# Mutating a minibinder against a Rhodobacterales ankyrin repeat domain-containing protein

The target was an ankyrin repeat domain-containing protein from Rhodobacterales.

Target sequence: MKKLLFLTVVLAAIAAYMTNPSADGIEAQIDTMLQGAISDGQLDDVNDPAAVVLLALCKSDVPACAQMLRQGMDVRLSDQKLFTTVRASGFGKAVTCYGAYARLFCPGGLRDDA

Starting binder sequence: SKRNRLRFLMNVLKKVMAVAKKISDKEILEELLEALKELKKYLKNQEPDDEEEAEEQERVIRRIEEVIKFIEEKLEQQ

Structure prediction before any mutation:
């Protein structure tokens, strides 16, 4: 029992270290998350005039729109070795995400930024 | 900070023009046109902090007017 639990924890830590996503991988996944948020209407209440123009563009080119929205946000990454924390804010919205195991987890989703 | 936002807007407008050239859907073009007019109105109501910002703001407004004119001409051809 103890040996199996110890081995499992060690292997999970090694896998986490080897699959901690890079900055470029995180940017691509933020773009994907933003594409979903746009499609779900989570950005429909944004009042920023520049964002409104970009959201109109989303009707024609969603990936380009998401990329430009990300570029207009303040995105901060902190590498914790086994995982990476990501904070993104802009256009009155914010999200906190955690990159681990080659994936991005954003509990709470995109929320209003006070 | 306003200067950084104006530079971002210039980049947005370059992309908007490139995409607008490829759009044929009248409804999308009309929505984009209305959004650009609101952005122009917003910027005209902003008071620049100094002469450099005023010049940058005017450049952005002129670029918006160029994109608006292009879209209006494209809509008239449909």
């Amino acid at each position: 029992m103890k040996k199996l639990l110890f081995l499992t924890v060690v292997l999970a830590a090694i896998a986490a270290y080897m699959t901690n996503p890079s900055a470029d991988g995180i940017e691509a996944q933020i773009d994907t998350m933003l594409q979903g948020a746009i499609s779900d209407g989570q950005l429909d209440d944004v009042n920023d005039p520049a964002a409104v123009v970009l959201l109109a563009l989303c009707k024609s080119d969603v990936p380009a729109c998401a990329q430009m929205l990300r570029q207009g946000m303040d995105v901060r990454l902190s590498d914790q070795k086994l995982f990476t924390t990501v904070r993104a804010s802009g256009f009155g919205k914010a999200v906190t995400c955690y990159g681990a195991y080659a994936r991005l987890f954003c509990p709470g989703g995109l929320r209003d930024d006070a | 900070s306003k200067r950084n936002r104006l530079r971002f807007l210039m980049n947005v407008l370059k992309k908007v023009m490139a995409v607008a050239k490829k759009i044929s859907d009248k409804e999308i073009l009309e929505e984009l046109l209305e959004a650009l007019k609101e952005l122009k109105k917003y910027l005209k109501n902003q008071e620049p902090d100094d002469e450099e910002e005023a010049e940058e703001q005017e450049r952005v407004i002129r670029r918006i007017e160029e994109v608006i004119k292009f879209i209006e001409e494209k809509l008239e051809q449909q």

All structures and binding outcomes described here were predicted by computation, and none was measured.

## V19M+E31D

V19M+E31D ranked higher than the starting design and became the reference. In binder helix 1, M19 kept the valine's contact with target L57 and also reached D61. In helix 2, D31 preserved the salt bridge to target K59. Binder V16 and L32 also settled against target L57. Fuller packing around that leucine may have helped, although neither mutation was tested alone.

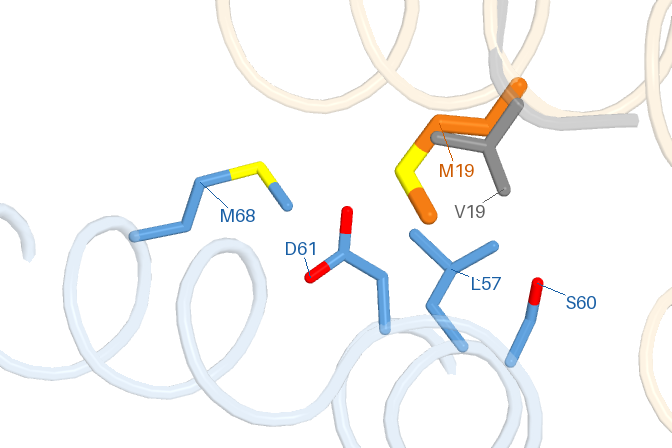
V19M is shown with the old side chain in gray, the new one in orange, and target L57, S60, D61 and M68 in blue. These views use one predicted model apiece and draw its polar contacts as dashes; the description keeps to bonds found in a majority of the models.

## L39F+Y42R

Predicted binding was greatly reduced by L39F+Y42R. Both helix 2 positions still lay against target P49, F39 retained target V53, and R42 added a hydrogen bond to the backbone of target N47. These contacts did not explain the drop, and the reference stayed unchanged.

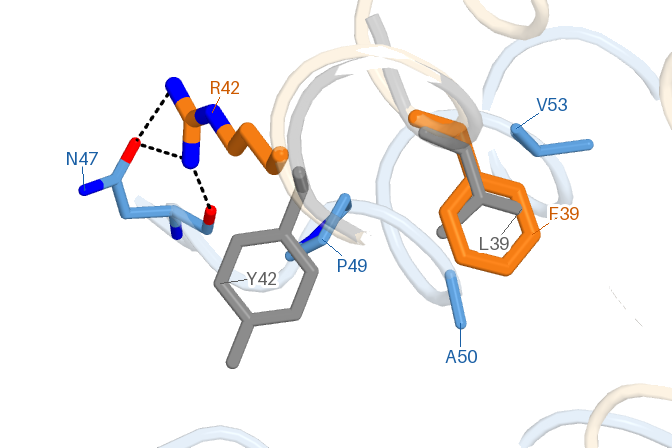
L39F+Y42R is shown beside target N47, P49, A50 and V53.

## R5V

R5V ranked far below the reference. In helix 1, R5 had formed a salt bridge with target D48, whereas the variant could not be placed reliably on the target. Valine is short and uncharged, so losing that polar link was a likely cause.

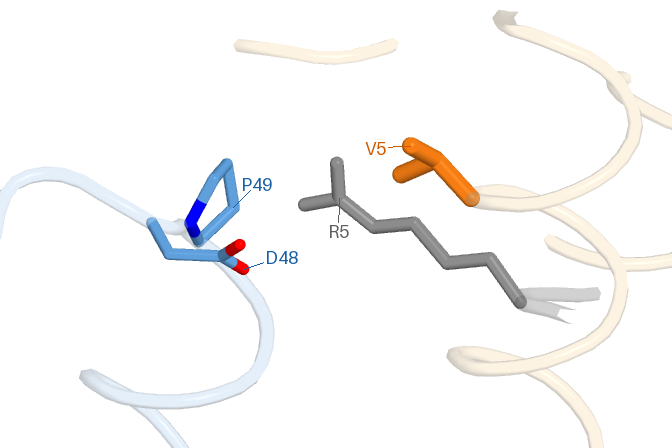
R5V appears with target D48 and P49.

## V16P

V16P sharply reduced predicted binding. The helix 1 valine had rested against target L57, and no dependable binding arrangement emerged with proline. Because proline lacks the amide hydrogen used in helical hydrogen bonds, it may have distorted the helix just where it met the target.

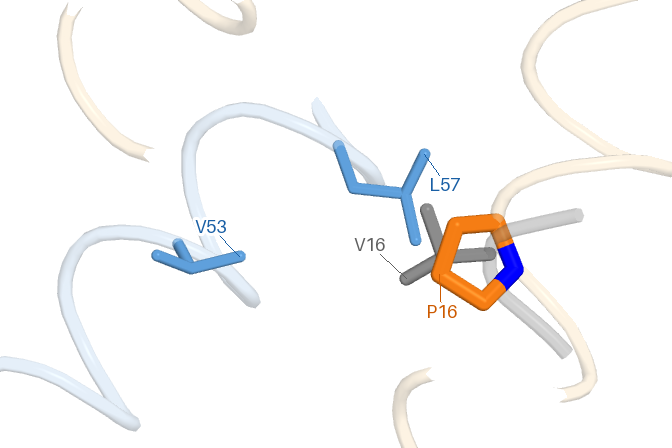
V16P is drawn near target V53 and L57.

## R5Q+L39V

The R5Q+L39V variant ranked lower. Q5 replaced the salt bridge to target D48 with a hydrogen bond, while V39 kept target P49 and V53 and added V52. Binder F8 gained target A50 and binder L9 gained target P49, but binder A35 lost target V52 and V53. The missing charge, the shifted packing or both could have been responsible.

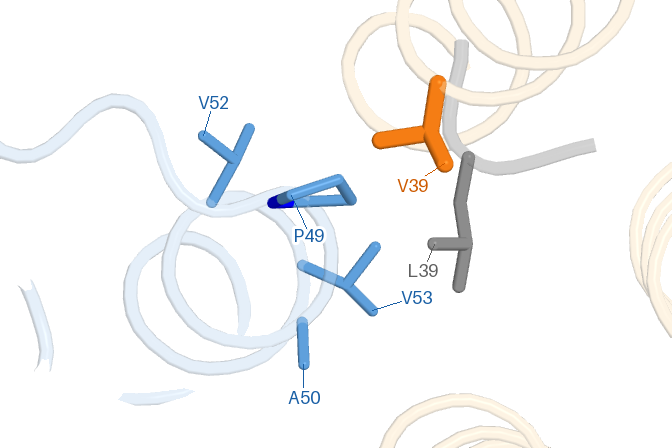
L39V is shown with target P49, A50, V52 and V53.

## L6F+P48V

L6F+P48V left predicted binding essentially unchanged and was not carried forward. Neither binder position, one in helix 1 and one in a loop, touched the target consistently before or after, which probably explained the indifference.

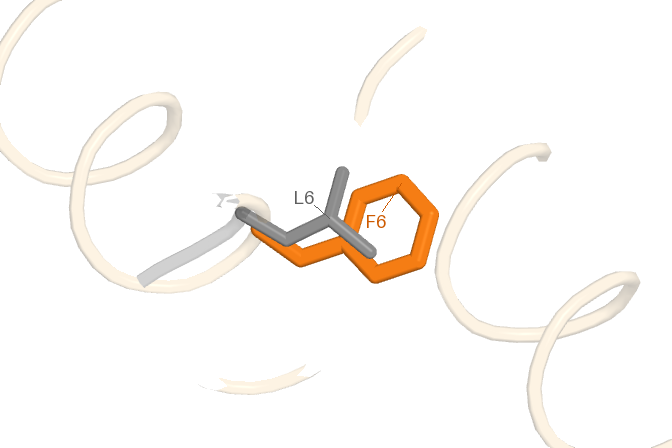
L6F is shown with no target residue close enough to draw.

## F8Q+I23G

With F8Q+I23G, the binder ranked much lower. F8 in helix 1 had lain against target Q71, G72 and F91, and loop residue I23 against target S60. The variant had no trustworthy modelled placement. Both mutations removed nonpolar surface, a plausible cause, though their effects could not be separated.

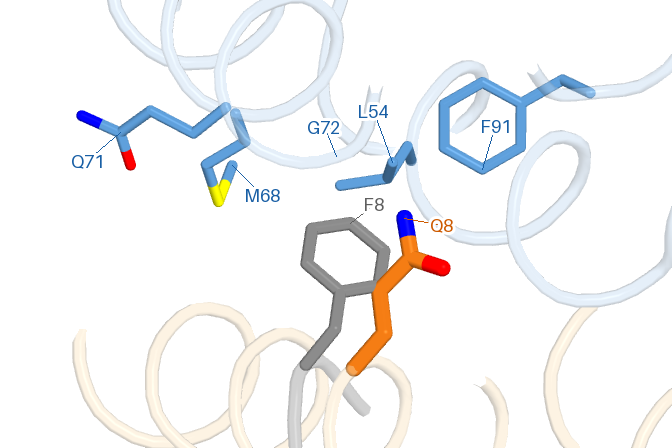
F8Q appears with target L54, M68, Q71, G72 and F91.

## L32Y+A35F

Predicted binding fell steeply with L32Y+A35F. In helix 2, L32 had contacted target L57, and A35 had sat against target V52 and V53. No convincing complex emerged afterward, suggesting that this closely fitted face lacked room for one or both aromatic rings.

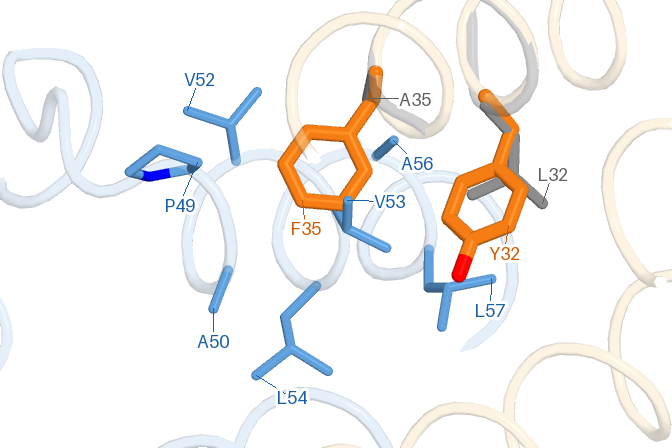
L32Y+A35F is overlaid on the reference's pose, with target P49, A50, V52, V53, L54, A56 and L57.

## K26P

K26P improved predicted binding and was adopted into the reference. Neither lysine nor proline made a lasting contact with the target, so contacts did not account for the gain. The position lay near the start of binder helix 2, where proline is often well tolerated and might have steadied the local backbone.

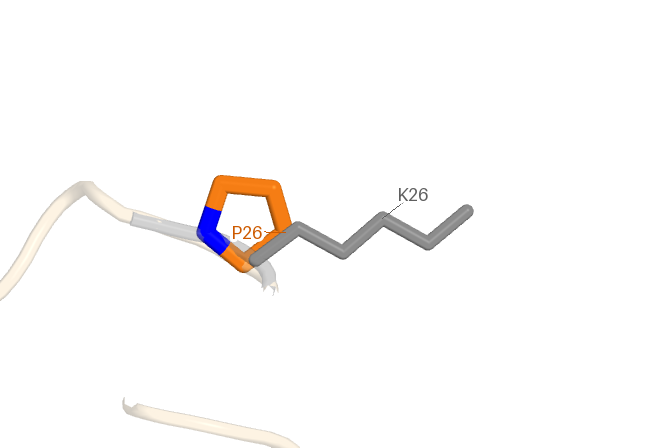
K26P is drawn without target residues, as none was near enough.

## L39I

L39I ranked far lower than the new reference. The helix 2 leucine had fitted against target P49 and V53, but the variant's position on the target was uncertain. Isoleucine matches leucine in size and branches closer to the backbone, so precise shape appeared to matter here.

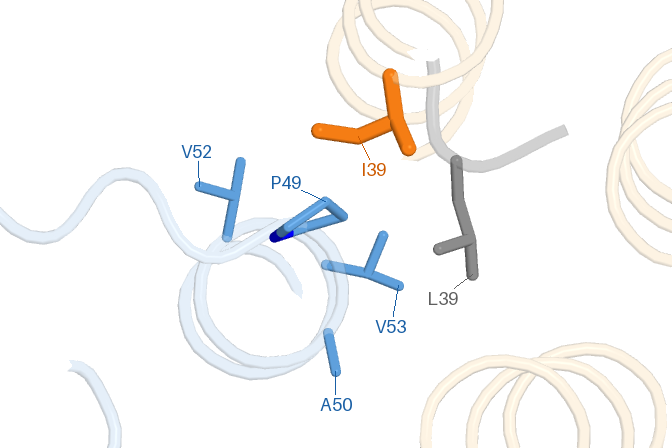
L39I is shown near target P49, A50, V52 and V53.

## V12Y+K15Y

V12Y+K15Y brought a large reduction in predicted binding. In helix 1, V12 had touched target L54 and K15 had touched target M68. The variant gave no reliable bound structure. A rigid ring with a polar tip may have fitted poorly at either site, but neither could be singled out.

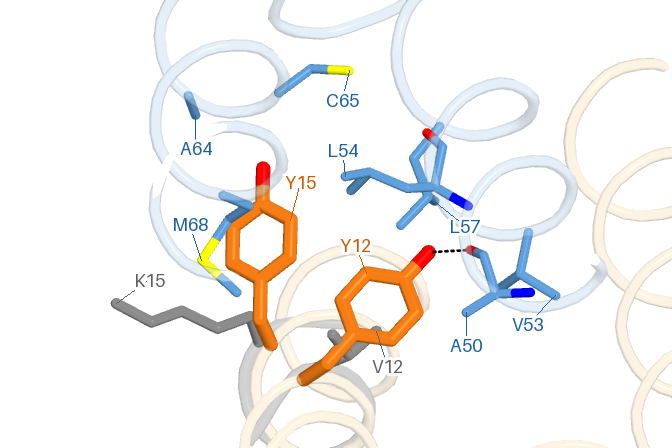
V12Y+K15Y appears with target A50, V53, L54, L57, A64, C65 and M68.

## M19R

M19R ranked below the reference. Arginine kept the helix 1 methionine's contacts with target L57 and D61 and even formed a salt bridge to D61. The contacts alone therefore offered no explanation. Perhaps the cost of partly burying a charge beside the target's leucine outweighed the new pairing.

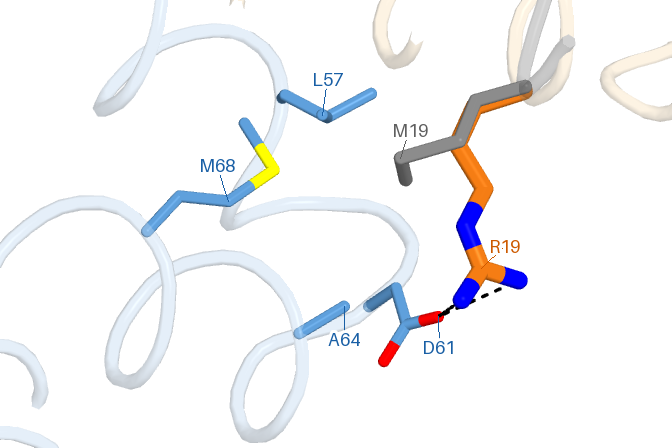
M19R is drawn with target L57, D61, A64 and M68.

## F8P+L39Q

The F8P+L39Q variant ranked far lower. Binder F8 had covered target Q71, G72 and F91, and binder L39 had met target P49 and V53, but the new complex could not be modelled with confidence. Proline removed a ring and could have bent helix 1, while glutamine put a polar group on the nonpolar face of helix 2. Either might have sufficed.

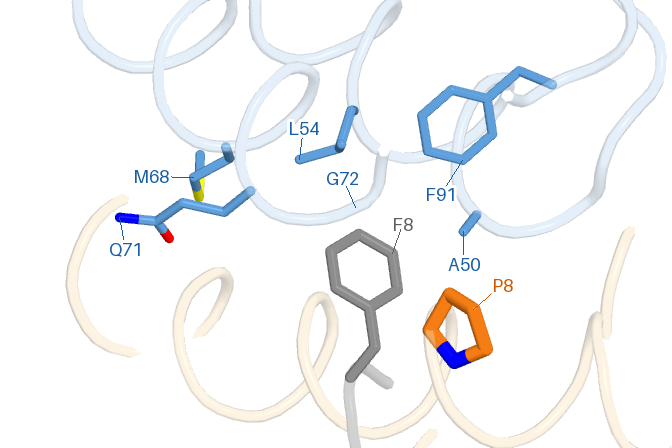
F8P is shown beside target A50, L54, M68, Q71, G72 and F91.

## V12M

Predicted binding improved with V12M, and this variant became the reference. In helix 1, methionine retained the valine's contact with target L54 and extended to V53. Binder V16 also gained target V53, while binder L9 lost target A50. A longer, flexible nonpolar side chain seemed to fill this hydrophobic patch better.

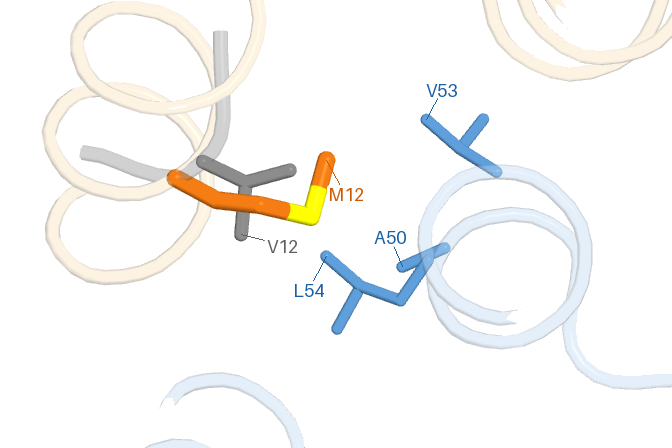
V12M appears with target A50, V53 and L54.

## K15Q

K15Q ranked about level with the reference and was not kept. Like the helix 1 lysine, glutamine leaned on target M68 and hydrogen bonded to target Q71. The positive charge thus seemed dispensable.

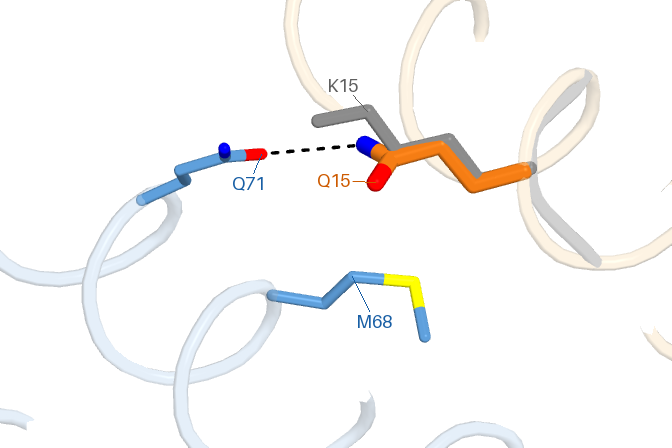
K15Q is shown with target M68 and Q71.

## L39V

On its own, L39V reduced predicted binding. The shorter helix 2 side chain kept target P49 but lost V53, and binder V16 lost that same partner. Reduced reach was a reasonable explanation, although it could not account for isoleucine's larger drop in an earlier reference. Both results were consistent with a preference for leucine's shape.

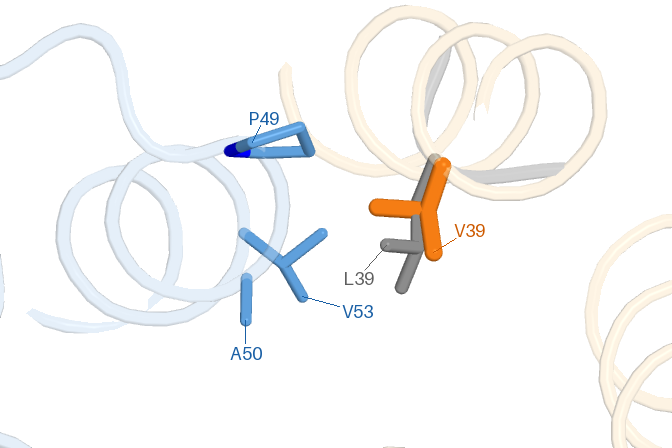
L39V is drawn beside target P49, A50 and V53.

## K14P+K15Q

Predicted binding was roughly unchanged by K14P+K15Q, so the reference stood. Binder position 14 had no persistent target contact with either residue, and Q15 again preserved the interactions with target M68 and Q71. Binder F8 gained target L54, while binder M12 lost target V53. Helix 1 may have tolerated proline here, unlike at position 16, because this site did not bear directly on the target.

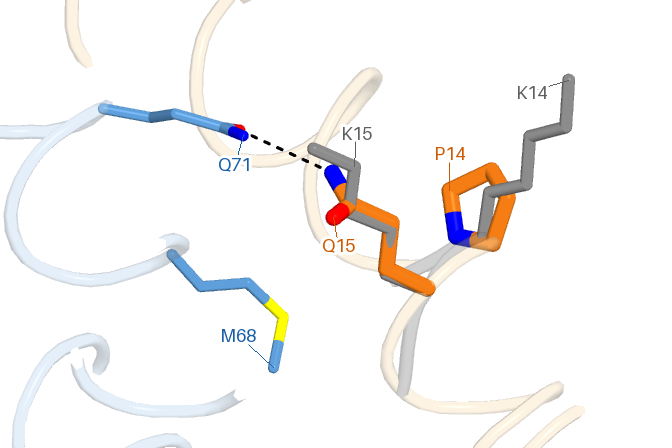
K14P+K15Q appears with target M68 and Q71.

## The final design: V12M+V19M+K26P+E31D

The best design carried V12M+V19M+K26P+E31D. It ranked far higher than the starting binder, and its interface was predicted with confidence.

Final binder sequence: SKRNRLRFLMNMLKKVMAMAKKISDPEILEDLLEALKELKKYLKNQEPDDEEEAEEQERVIRRIEEVIKFIEEKLEQQ

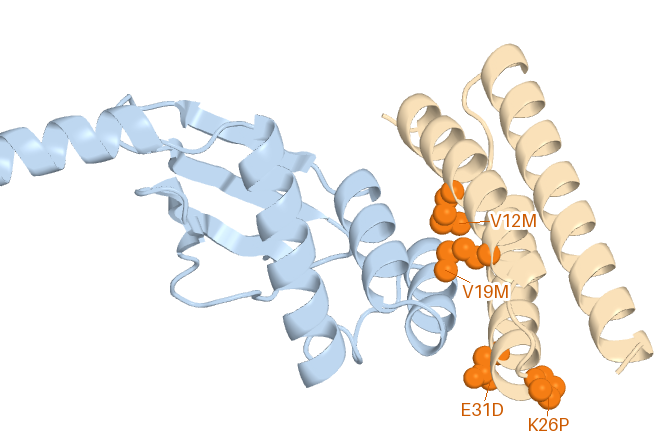
The whole final complex is shown with the target in pale blue, the binder in pale orange, and side chains that differ from the start as orange spheres.

## What the predictions favored

The predictions favored two binder helices presenting nonpolar side chains to the target helix bearing P49, V52, V53, L54 and L57. On binder helix 1, that meant aromatic F8 against target Q71, G72 and F91, compact V16, and flexible methionines at 12 and 19, though only M12 was credited by a gain on its own. On helix 2, it meant L32, small A35, L36, Y42 and especially leucine at 39, where every variant with a replacement ranked lower. Binder I23 and I28 extended the packing to target S60.

Among polar contacts, the favored binder had arginine at 5 for target D48, an acidic residue at 31 for target K59, and lysine or glutamine at 15 for target Q71. Away from the interface, proline was preferred over lysine at 26.

The predictions argued against proline at 16, arginine at 19 and removing the charge at 5. Less certainly, since these mutations came in pairs, they disfavored stripping away F8 or I23 and adding aromatic rings at 12, 15, 32, 35 or 39. Overall, they favored preserving a close nonpolar fit over adding a hydrogen bond or salt bridge.